Designing an antibody Fv against a plant knottin

The target is a knottin scorpion toxin-like domain-containing protein from the plant order Caryophyllales.

Target sequence: MKHQVKPFAAIFIMLLLTLASEARMCKRPSQKFRGLCTRDTNCVSVCATEGYANGDCHGLRRRCICSKPCP

Starting antibody: VH: EVKLHQSGAELVNPGASVKISCKAPGYTFTYNNTEWVKQRPGHGLEWIGEININKGKTNYNEKFKDKATFTADTSSNTAYMQLSSLTSDDSAVYYCAKVVAIYWGQGTTVTVSS VL: DIELTQSPSSMYASLGERVTITCKASQDISFYVNWFQQKPGKSPKTLIYHADLLFDGVPSRFSGSGSGQDYSLIISSLEFEDMGIYYCLQNYSNPLTFGGGTKLELK

A model of the two together, with the target as the first chain:
């Protein structure tokens, strides 16, 4: 019983730590991206010049949203 | 700050295969496709295709589907392109690129002896 | 495949001259255009991406414009170091395709 709980709890804690790290993302709409966002890669490139490590098309892939780990 | 480093020049016999590598050790973007481009005088630049380093998913230009094979090593963030059944038409400079051809490698010259 | 027609194929220009290079796509590519420079024996260097965004470290004399099918690279005042070949590429859809290039030589 205790051994089953320990491995499960360790896996759960690792999952929680992973989720907490990802939950610290700072996001904003790209200020420079023009046109419909149809490919994440183009959004990534525009967001990089705005100081963001990532970019994703959101809302049926229409808006370019930039993201980076929060300071 | 993104730097792509390709393996060195290759001189190979017709009918052989060659494998070119592309490392991106400073690459931190979540989107992690590596794209491959061929350049020859008189034929311009041609997109060969791409591979997602993390997932292994490939997209090939139909023109190169029977010529090129992409693989990747996620742990070293390295992409590979193998060119098979080499002919003189395969003599070219091959580039890797990332972020939809924003960042470019230094190129790998392949010379197929005739 | 989306075809890109680049004009001119080559040109001579004087230092300080305004240079315009055009790229016409066979369909609307919605600003999904990059411009890059390649000097002899060197790898491509991105100048402009997403039609009009200046890549980090590129001199401000470079600019891009256009929409729909018609795009341009502009050098406001040509410098000696701008000699080379200029290419457009589209990343609207696969396969990515390239213009034929414009060789820019100084008078």
């Amino acid at each position: 019983m205790k051994h089953q709980v320990k491995p499960f709890a360790a896996i759960f804690i690792m999952l929680l730590l992973t989720l907490a790290s990802e939950a610290r993302m700072c996001k904003r709409p790209s200020q420079k991206f023009r046109g419909l966002c149809t490919r994440d890669t183009n959004c990534v490139s525009v967001c990089a010049t705005e100081g963001y490590a990532n970019g994703d098309c959101h809302g049926l892939r229409r808006r370019c949203i930039c993201s980076k780990p929060c300071p | 700050e993104v730097k792509l480093h390709q393996s060195g020049a290759e001189l190979v016999n017709p009918g052989a295969s060659v494998k070119i590598s592309c490392k991106a050790p400073g690459y931190t973007f979540t989107y992690n496709n590596t794209e491959w481009v061929k350049q020859r005088p008189g034929h311009g630049l041609e997109w060969i295709g791409e591979i997602n380093i993390n997932k292994g998913k490939t997209n090939y230009n139909e023109k190169f589907k029977d010529k090129a094979t992409f693989t990747a090593d996620t742990s070293s963030n390295t992409a590979y392109m193998q060119l098979s059944s080499l002919t003189s038409d395969d003599s070219a400079v091959y580039y890797c690129a990332k972020v939809v051809a924003i960042y470019w490698g230094q190129g790998t010259t392949v010379t197929v002896s005739s | 495949d989306i075809e890109l027609t680049q004009s001119p194929s080559s040109m001579y220009a004087s230092l300080g001259e305004r240079v315009t290079i055009t790229c016409k796509a066979s369909q609307d590519i919605s600003f999904y255009v990059n411009w890059f420079q390649q000097k002899p024996g060197k790898s491509p260097k991105t100048l402009i991406y997403h039609a009009d965004l200046l890549f980090d470290g590129v001199p401000s004399r470079f600019s891009g414009s256009g929409s729909g099918q018609d795009y341009s690279l502009i050098i406001s005042s040509l410098e000696f170091e701008d000699m080379g070949i200029y290419y457009c590429l589209q990343n609207y859809s696969n396969p990515l395709t390239f213009g034929g290039g414009t060789k820019l030589e100084l008078k």

The site comprises a helix spanning D40 to T49, the preceding loop from K32 to R39, and the strand residues N54 and D56. Antibody residues carry VH or VL, unmarked residues are the target's, and numbering is sequential along each chain. All structures and binding effects here are computed, not measured. Each mutant is built on and compared with the reference, the best design so far.

1. VH N52 has no steady partner, VL F31 rests against R34 and G35, and VL N91 hydrogen-bonds to R39 and N42. Does VH N52→D/VL F31→H/VL N91→R bind better or worse? Far worse, by prediction, and no reliable pose emerges. An arginine beside R39 may be repelled, though any of the three replacements could be responsible.

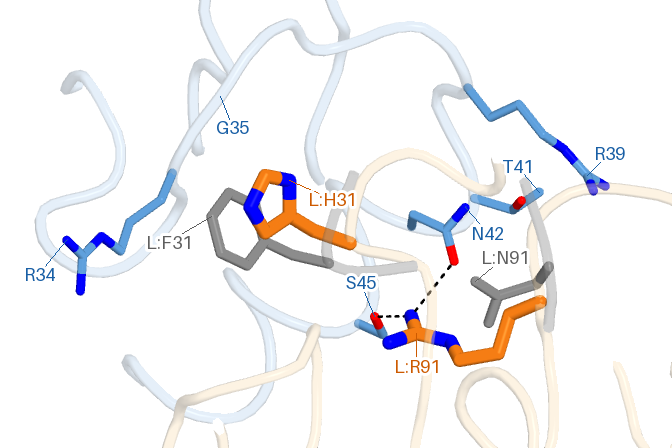
VL N91→R/VL F31→H near R34, G35, R39 and N42, with old side chains gray, new ones orange and target residues blue. Throughout, dashed lines are the polar contacts of just the one model drawn; some don't hold up in repeat predictions, and the text doesn't count them.

2. VL H50 lies against F33 and V46 and hydrogen-bonds to the R34 backbone, while VL L96 grazes R39. Is there any penalty for VL H50→W/VL L96→Q? Yes, a large predicted one. The pose is uncertain, but tryptophan may fit poorly where the smaller histidine sits.

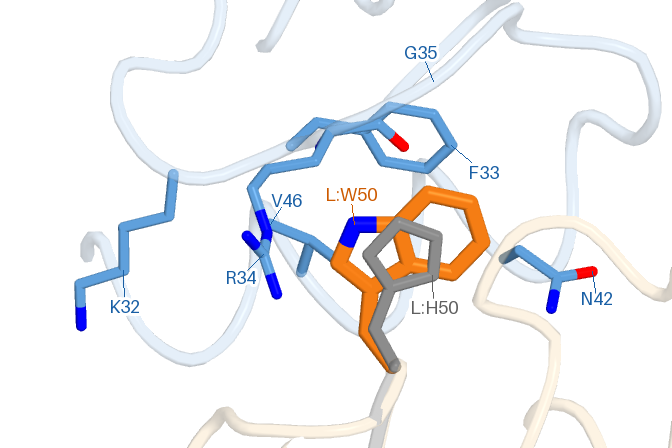
VL H50→W, laid onto the earlier pose beside F33, R34 and V46.

3. VH T30 touches and hydrogen-bonds to N54; framework residue VL Y49 does likewise with T49 and also contacts V46. Does VH T30→S/VL Y49→H bind less well? No, it is predicted to bind better, and becomes the reference. Serine keeps the N54 bond, while histidine touches T49 and bonds to S45. A compact polar ring may suit these helix hydroxyls.

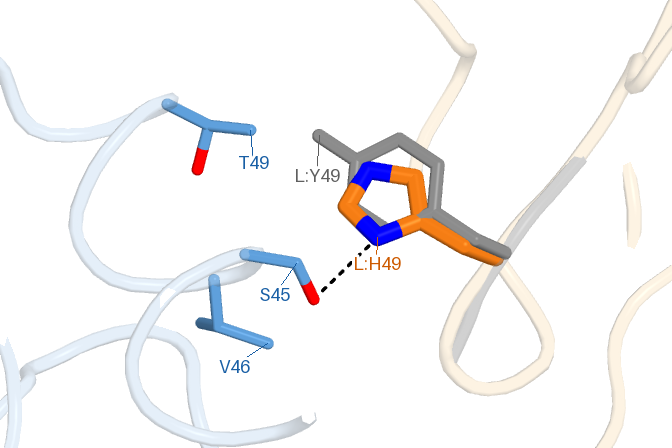
VL Y49→H beside S45, V46 and T49, with the old binder laid onto the new pose.

4. VL F31 covers R34 and G35, while VL Y32 hydrogen-bonds to L36 and T38 and leans on R39 and N42. How would VL F31→D/VL Y32→W change the interaction? It is expected to weaken it. Aspartate forms a salt bridge with R34 and tryptophan meets F33, N42 and V46, apparently too little to repay the loss of tyrosine's loop bonds and of those to S45 and N54.

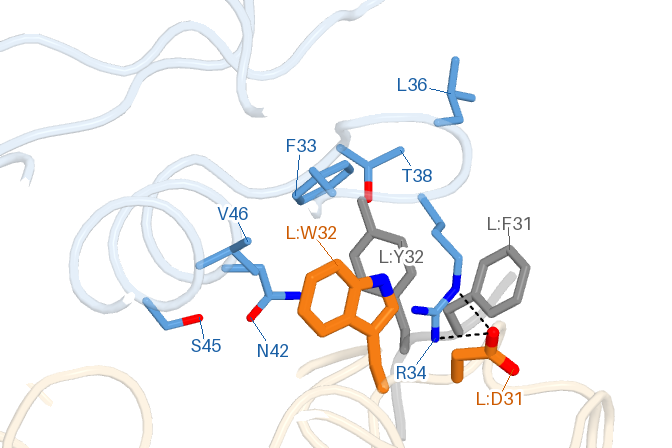
VL F31→D/VL Y32→W among F33, R34, T38 and N42.

5. VL L53 sits against K32 and V46, and VL N91 bonds to R39 and N42. Is VL L53→Y/VL N91→D a better or worse binder? Predicted binding drops sharply, leaving no dependable pose. Tyrosine may crowd V46, or partly burying aspartate may cost more than nearby R39 repays.

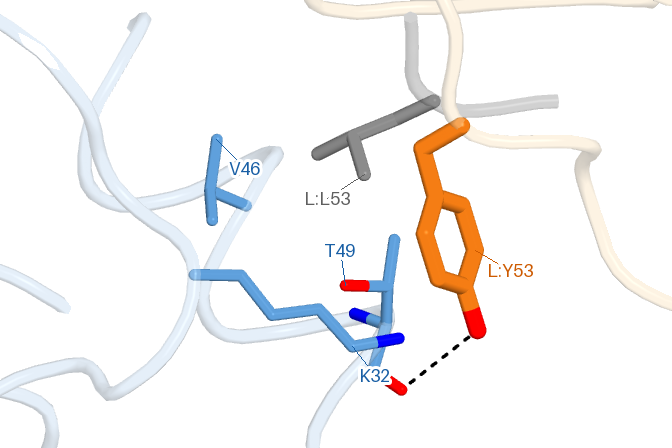
VL L53→Y beside K32, V46 and T49.

6. VL Y32 and VL H50 together hold the loop backbone at R34, L36 and T38. Does VL Y32→L/VL H50→A carry a cost? Yes, modelled binding falls. Leucine touches only N42, and alanine bonds to R34 through its own backbone. Neither side chain can hydrogen-bond, and removing the ring against F33 and V46 probably hurts too.

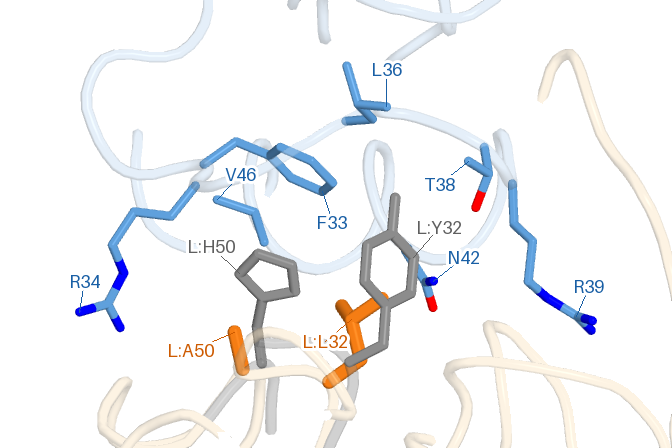
VL Y32→L/VL H50→A among F33, R34, N42 and V46.

7. VL Y32 and VL N91 both contact R39 and N42. Does VL Y32→N/VL N91→L bind less well? No, about as well in the prediction, so the reference stays. The new asparagine bonds to L36 and N42, the leucine backbone bonds to N42, and VH E35 and VH E50 gain salt bridges with R39. These gains plausibly offset the missing ring.

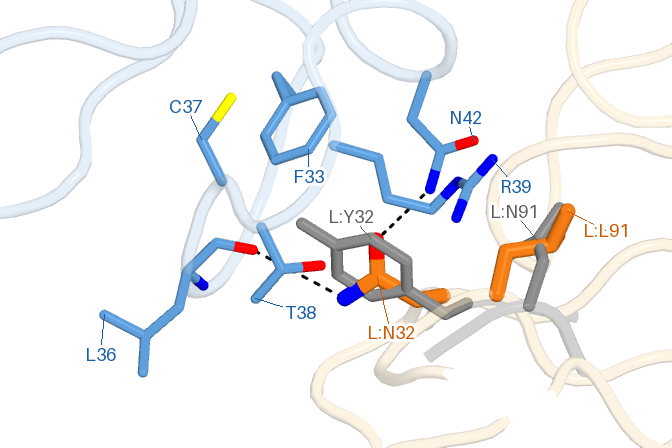
VL Y32→N/VL N91→L near L36, R39 and N42.

8. In CDR-L3, VL S93 brushes R39 and VL N94 hydrogen-bonds to it. What would VL S93→D/VL N94→S do to the interaction? Little, by computation, and neither replacement is kept. Both new residues only skim R39, but VH E50 pairs with it, perhaps compensating for the lost bond.

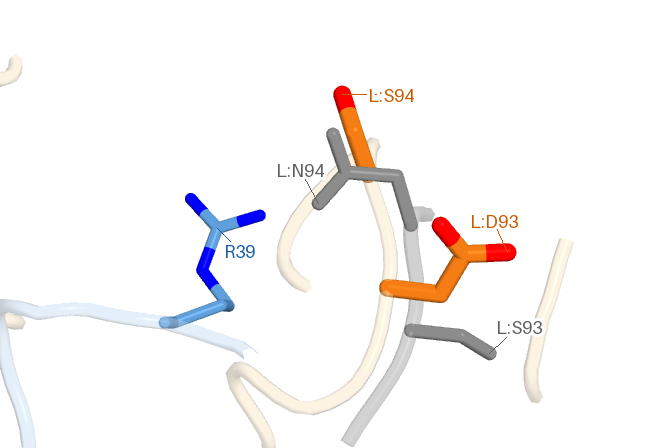
VL S93→D/VL N94→S beside R39.

9. VL S30 and VL S93 lightly touch the loop to which VL Y32 bonds. Does VL S30→Y/VL Y32→N/VL S93→R bind better or worse? Neither: predicted binding is about the same, and the reference stands. The new tyrosine stays peripheral and arginine finds no steady partner. Asparagine bonds to N42 and VH E50 pairs with R39, possibly balancing the lost loop bonds.

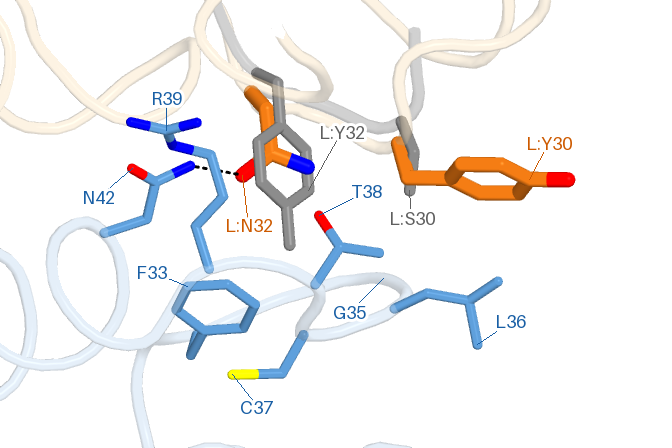
VL S30→Y/VL Y32→N near G35, L36, T38 and N42.

10. VL Y32 and VL H50 each span loop and helix, whereas VL D56 makes no lasting contact. Any penalty from VL Y32→W/VL H50→Y/VL D56→Y? Yes, a penalty is predicted. VL W32 and VL Y50 both reach F33 and V46, VL Y56 stays unengaged, and VL H49 loses S45. Two larger rings may shift the helix away from that histidine.

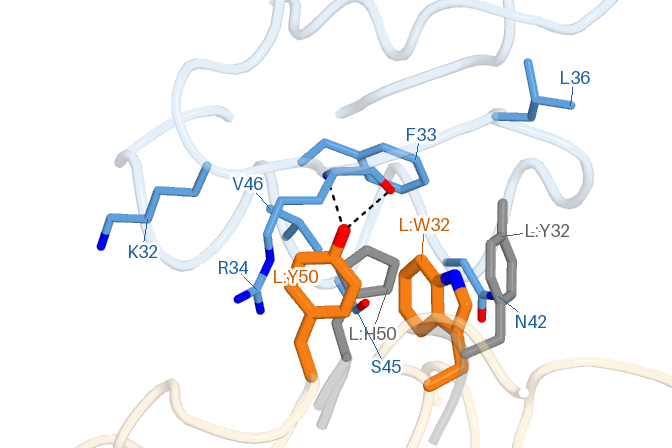
VL Y32→W/VL H50→Y among F33, R34, S45 and V46.

11. VL F31 lies over R34 and G35, and VL S93 grazes R39. Does VL F31→Y/VL S93→K bind less well? No, computed binding improves, making this the reference. Tyrosine and lysine keep their predecessors' contacts, so the contacts do not explain the gain.

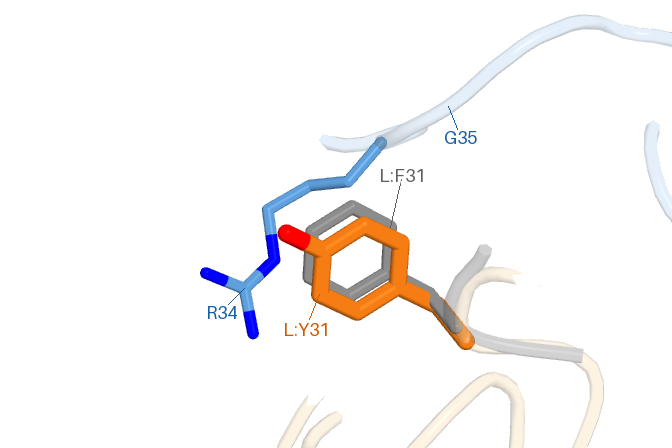
VL F31→Y beside R34 and G35.

12. VH I102 just reaches S45, while VL H49 presses against it and hydrogen-bonds to it. How would VH I102→T/VL H49→S change the interaction? It would weaken it, the prediction says. Threonine remains marginal, and serine only brushes S45 and T49, probably being too short to make histidine's bond.

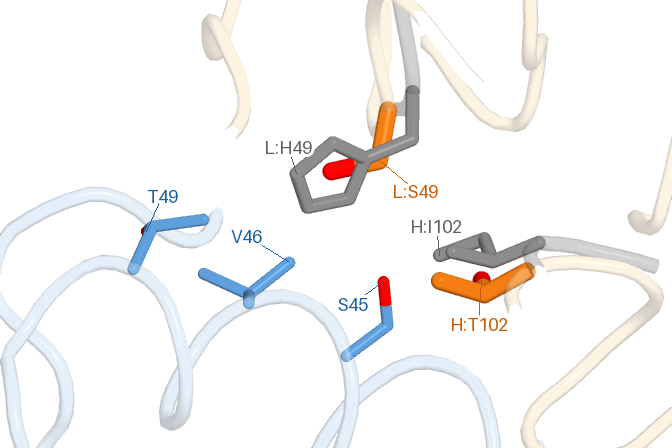
VH I102→T/VL H49→S near S45, V46 and T49.

13. VL H50 engages F33, R34 and V46, and VL N94 bonds to R39. Is VL H50→D/VL N94→H better or worse than the reference? Much worse in predicted binding, with no trustworthy pose. A carboxylate likely suits the nonpolar surface of F33 and V46 poorly, although the other replacement may contribute.

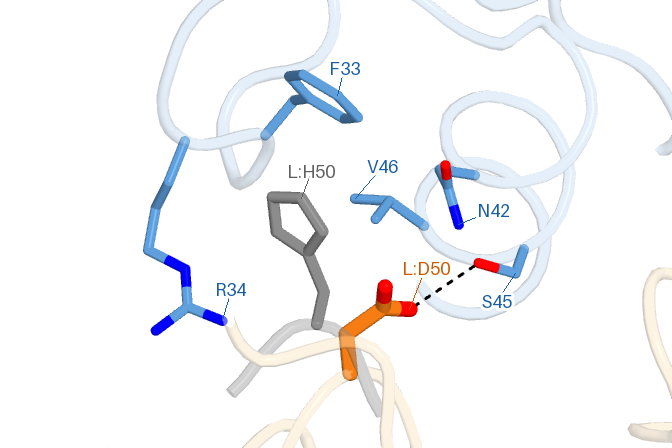
VL H50→D beside F33, R34 and V46.

14. VH Y31 rests on T41, and VH V100 in CDR-H3 skims R39, T41 and N42. Is there a price for VH Y31→D/VH V100→A? None; it brings a predicted bonus, and both are carried forward. Aspartate and the alanine backbone each hydrogen-bond to T41, VH E50 pairs with R39, and VL H49 switches its bond from S45 to T49. Smaller residues may let the helix settle closer.

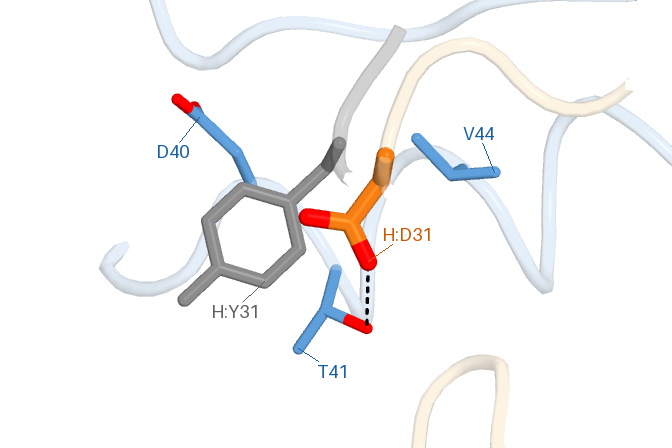
VH Y31→D near D40, T41 and V44.

15. VL H50 contacts F33, R34 and V46, and VL L53 contacts K32 and V46. Does VL H50→Y/VL L53→Q bind less well? Yes, far less well by prediction, and it cannot be placed reliably. A bigger ring and a polar substitute for leucine may spoil the fit around V46.

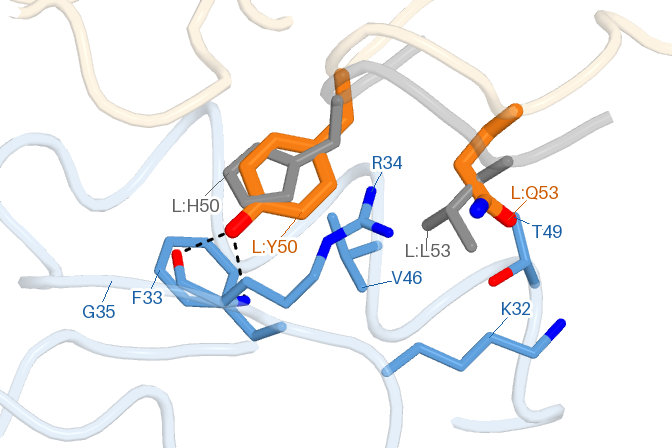
VL H50→Y/VL L53→Q among K32, F33, R34 and V46.

16. VH F29 touches V44 and A48, VL Y32 bonds to L36 and T38, and VL Y92 grazes T38 and R39. How would VH F29→L/VL Y32→N/VL Y92→F alter the interaction? It is expected to strengthen it, and this mutant becomes the reference. Leucine has no steady contact, asparagine bonds to N42, and VL F92 lies against T38, bonding through its backbone. VL N91 and VL N94 lose their R39 bonds, but VL N91 adds one to N42 and VL S30 one to L36. The rearranged network may outweigh the losses.

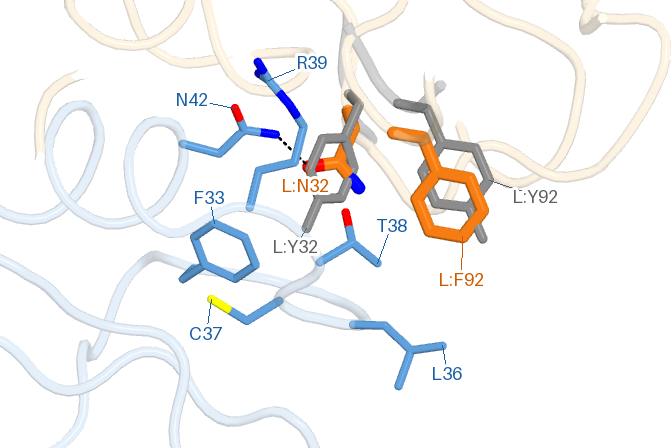
VL Y32→N/VL Y92→F near L36, T38, R39 and N42.

That mutant is the best overall, predicted to bind far better than the start. It carries VH F29→L/T30→S/Y31→D/V100→A and VL F31→Y/Y32→N/Y49→H/Y92→F/S93→K.

Final antibody: VH: EVKLHQSGAELVNPGASVKISCKAPGYTLSDNNTEWVKQRPGHGLEWIGEININKGKTNYNEKFKDKATFTADTSSNTAYMQLSSLTSDDSAVYYCAKVAAIYWGQGTTVTVSS VL: DIELTQSPSSMYASLGERVTITCKASQDISYNVNWFQQKPGKSPKTLIHHADLLFDGVPSRFSGSGSGQDYSLIISSLEFEDMGIYYCLQNFKNPLTFGGGTKLELK

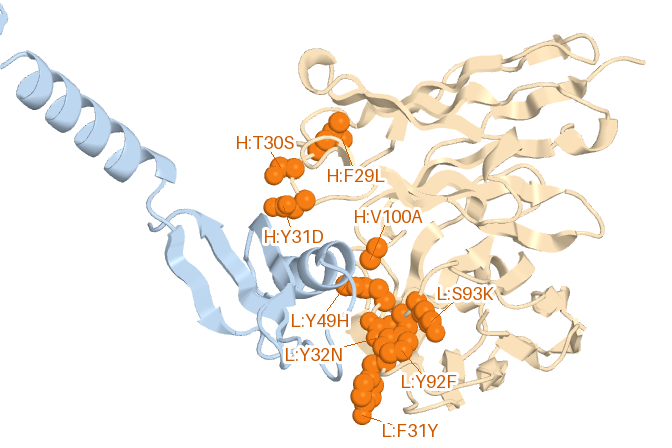
The final complex, with the target pale blue, the antibody pale orange and side chains that differ from the start as orange spheres.

What, then, does this target want? Replacements always come in groups here, so each position's preference is an inference. Around F33 and V46, the predictions favor histidine at VL 50 and leucine at VL 53. Along the helix they favor compact partners: VL H49 at S45, VL N32 and VL N91 at N42, VH A100 at T41 and VH V99 at V44. On the loop they favor aromatic VL Y31 and VL F92, with acids facing the arginines: VL D52 for R34, and VH E35 and VH E50 for R39. VH K55 pairs with D40, whereas VH D31 ends up near the like-charged D56, a possible liability.

The predictions argue against replacing VL H50 or VL L53, putting either charge at VL 91, using tryptophan or leucine at VL 32, and shortening VL 49 to serine.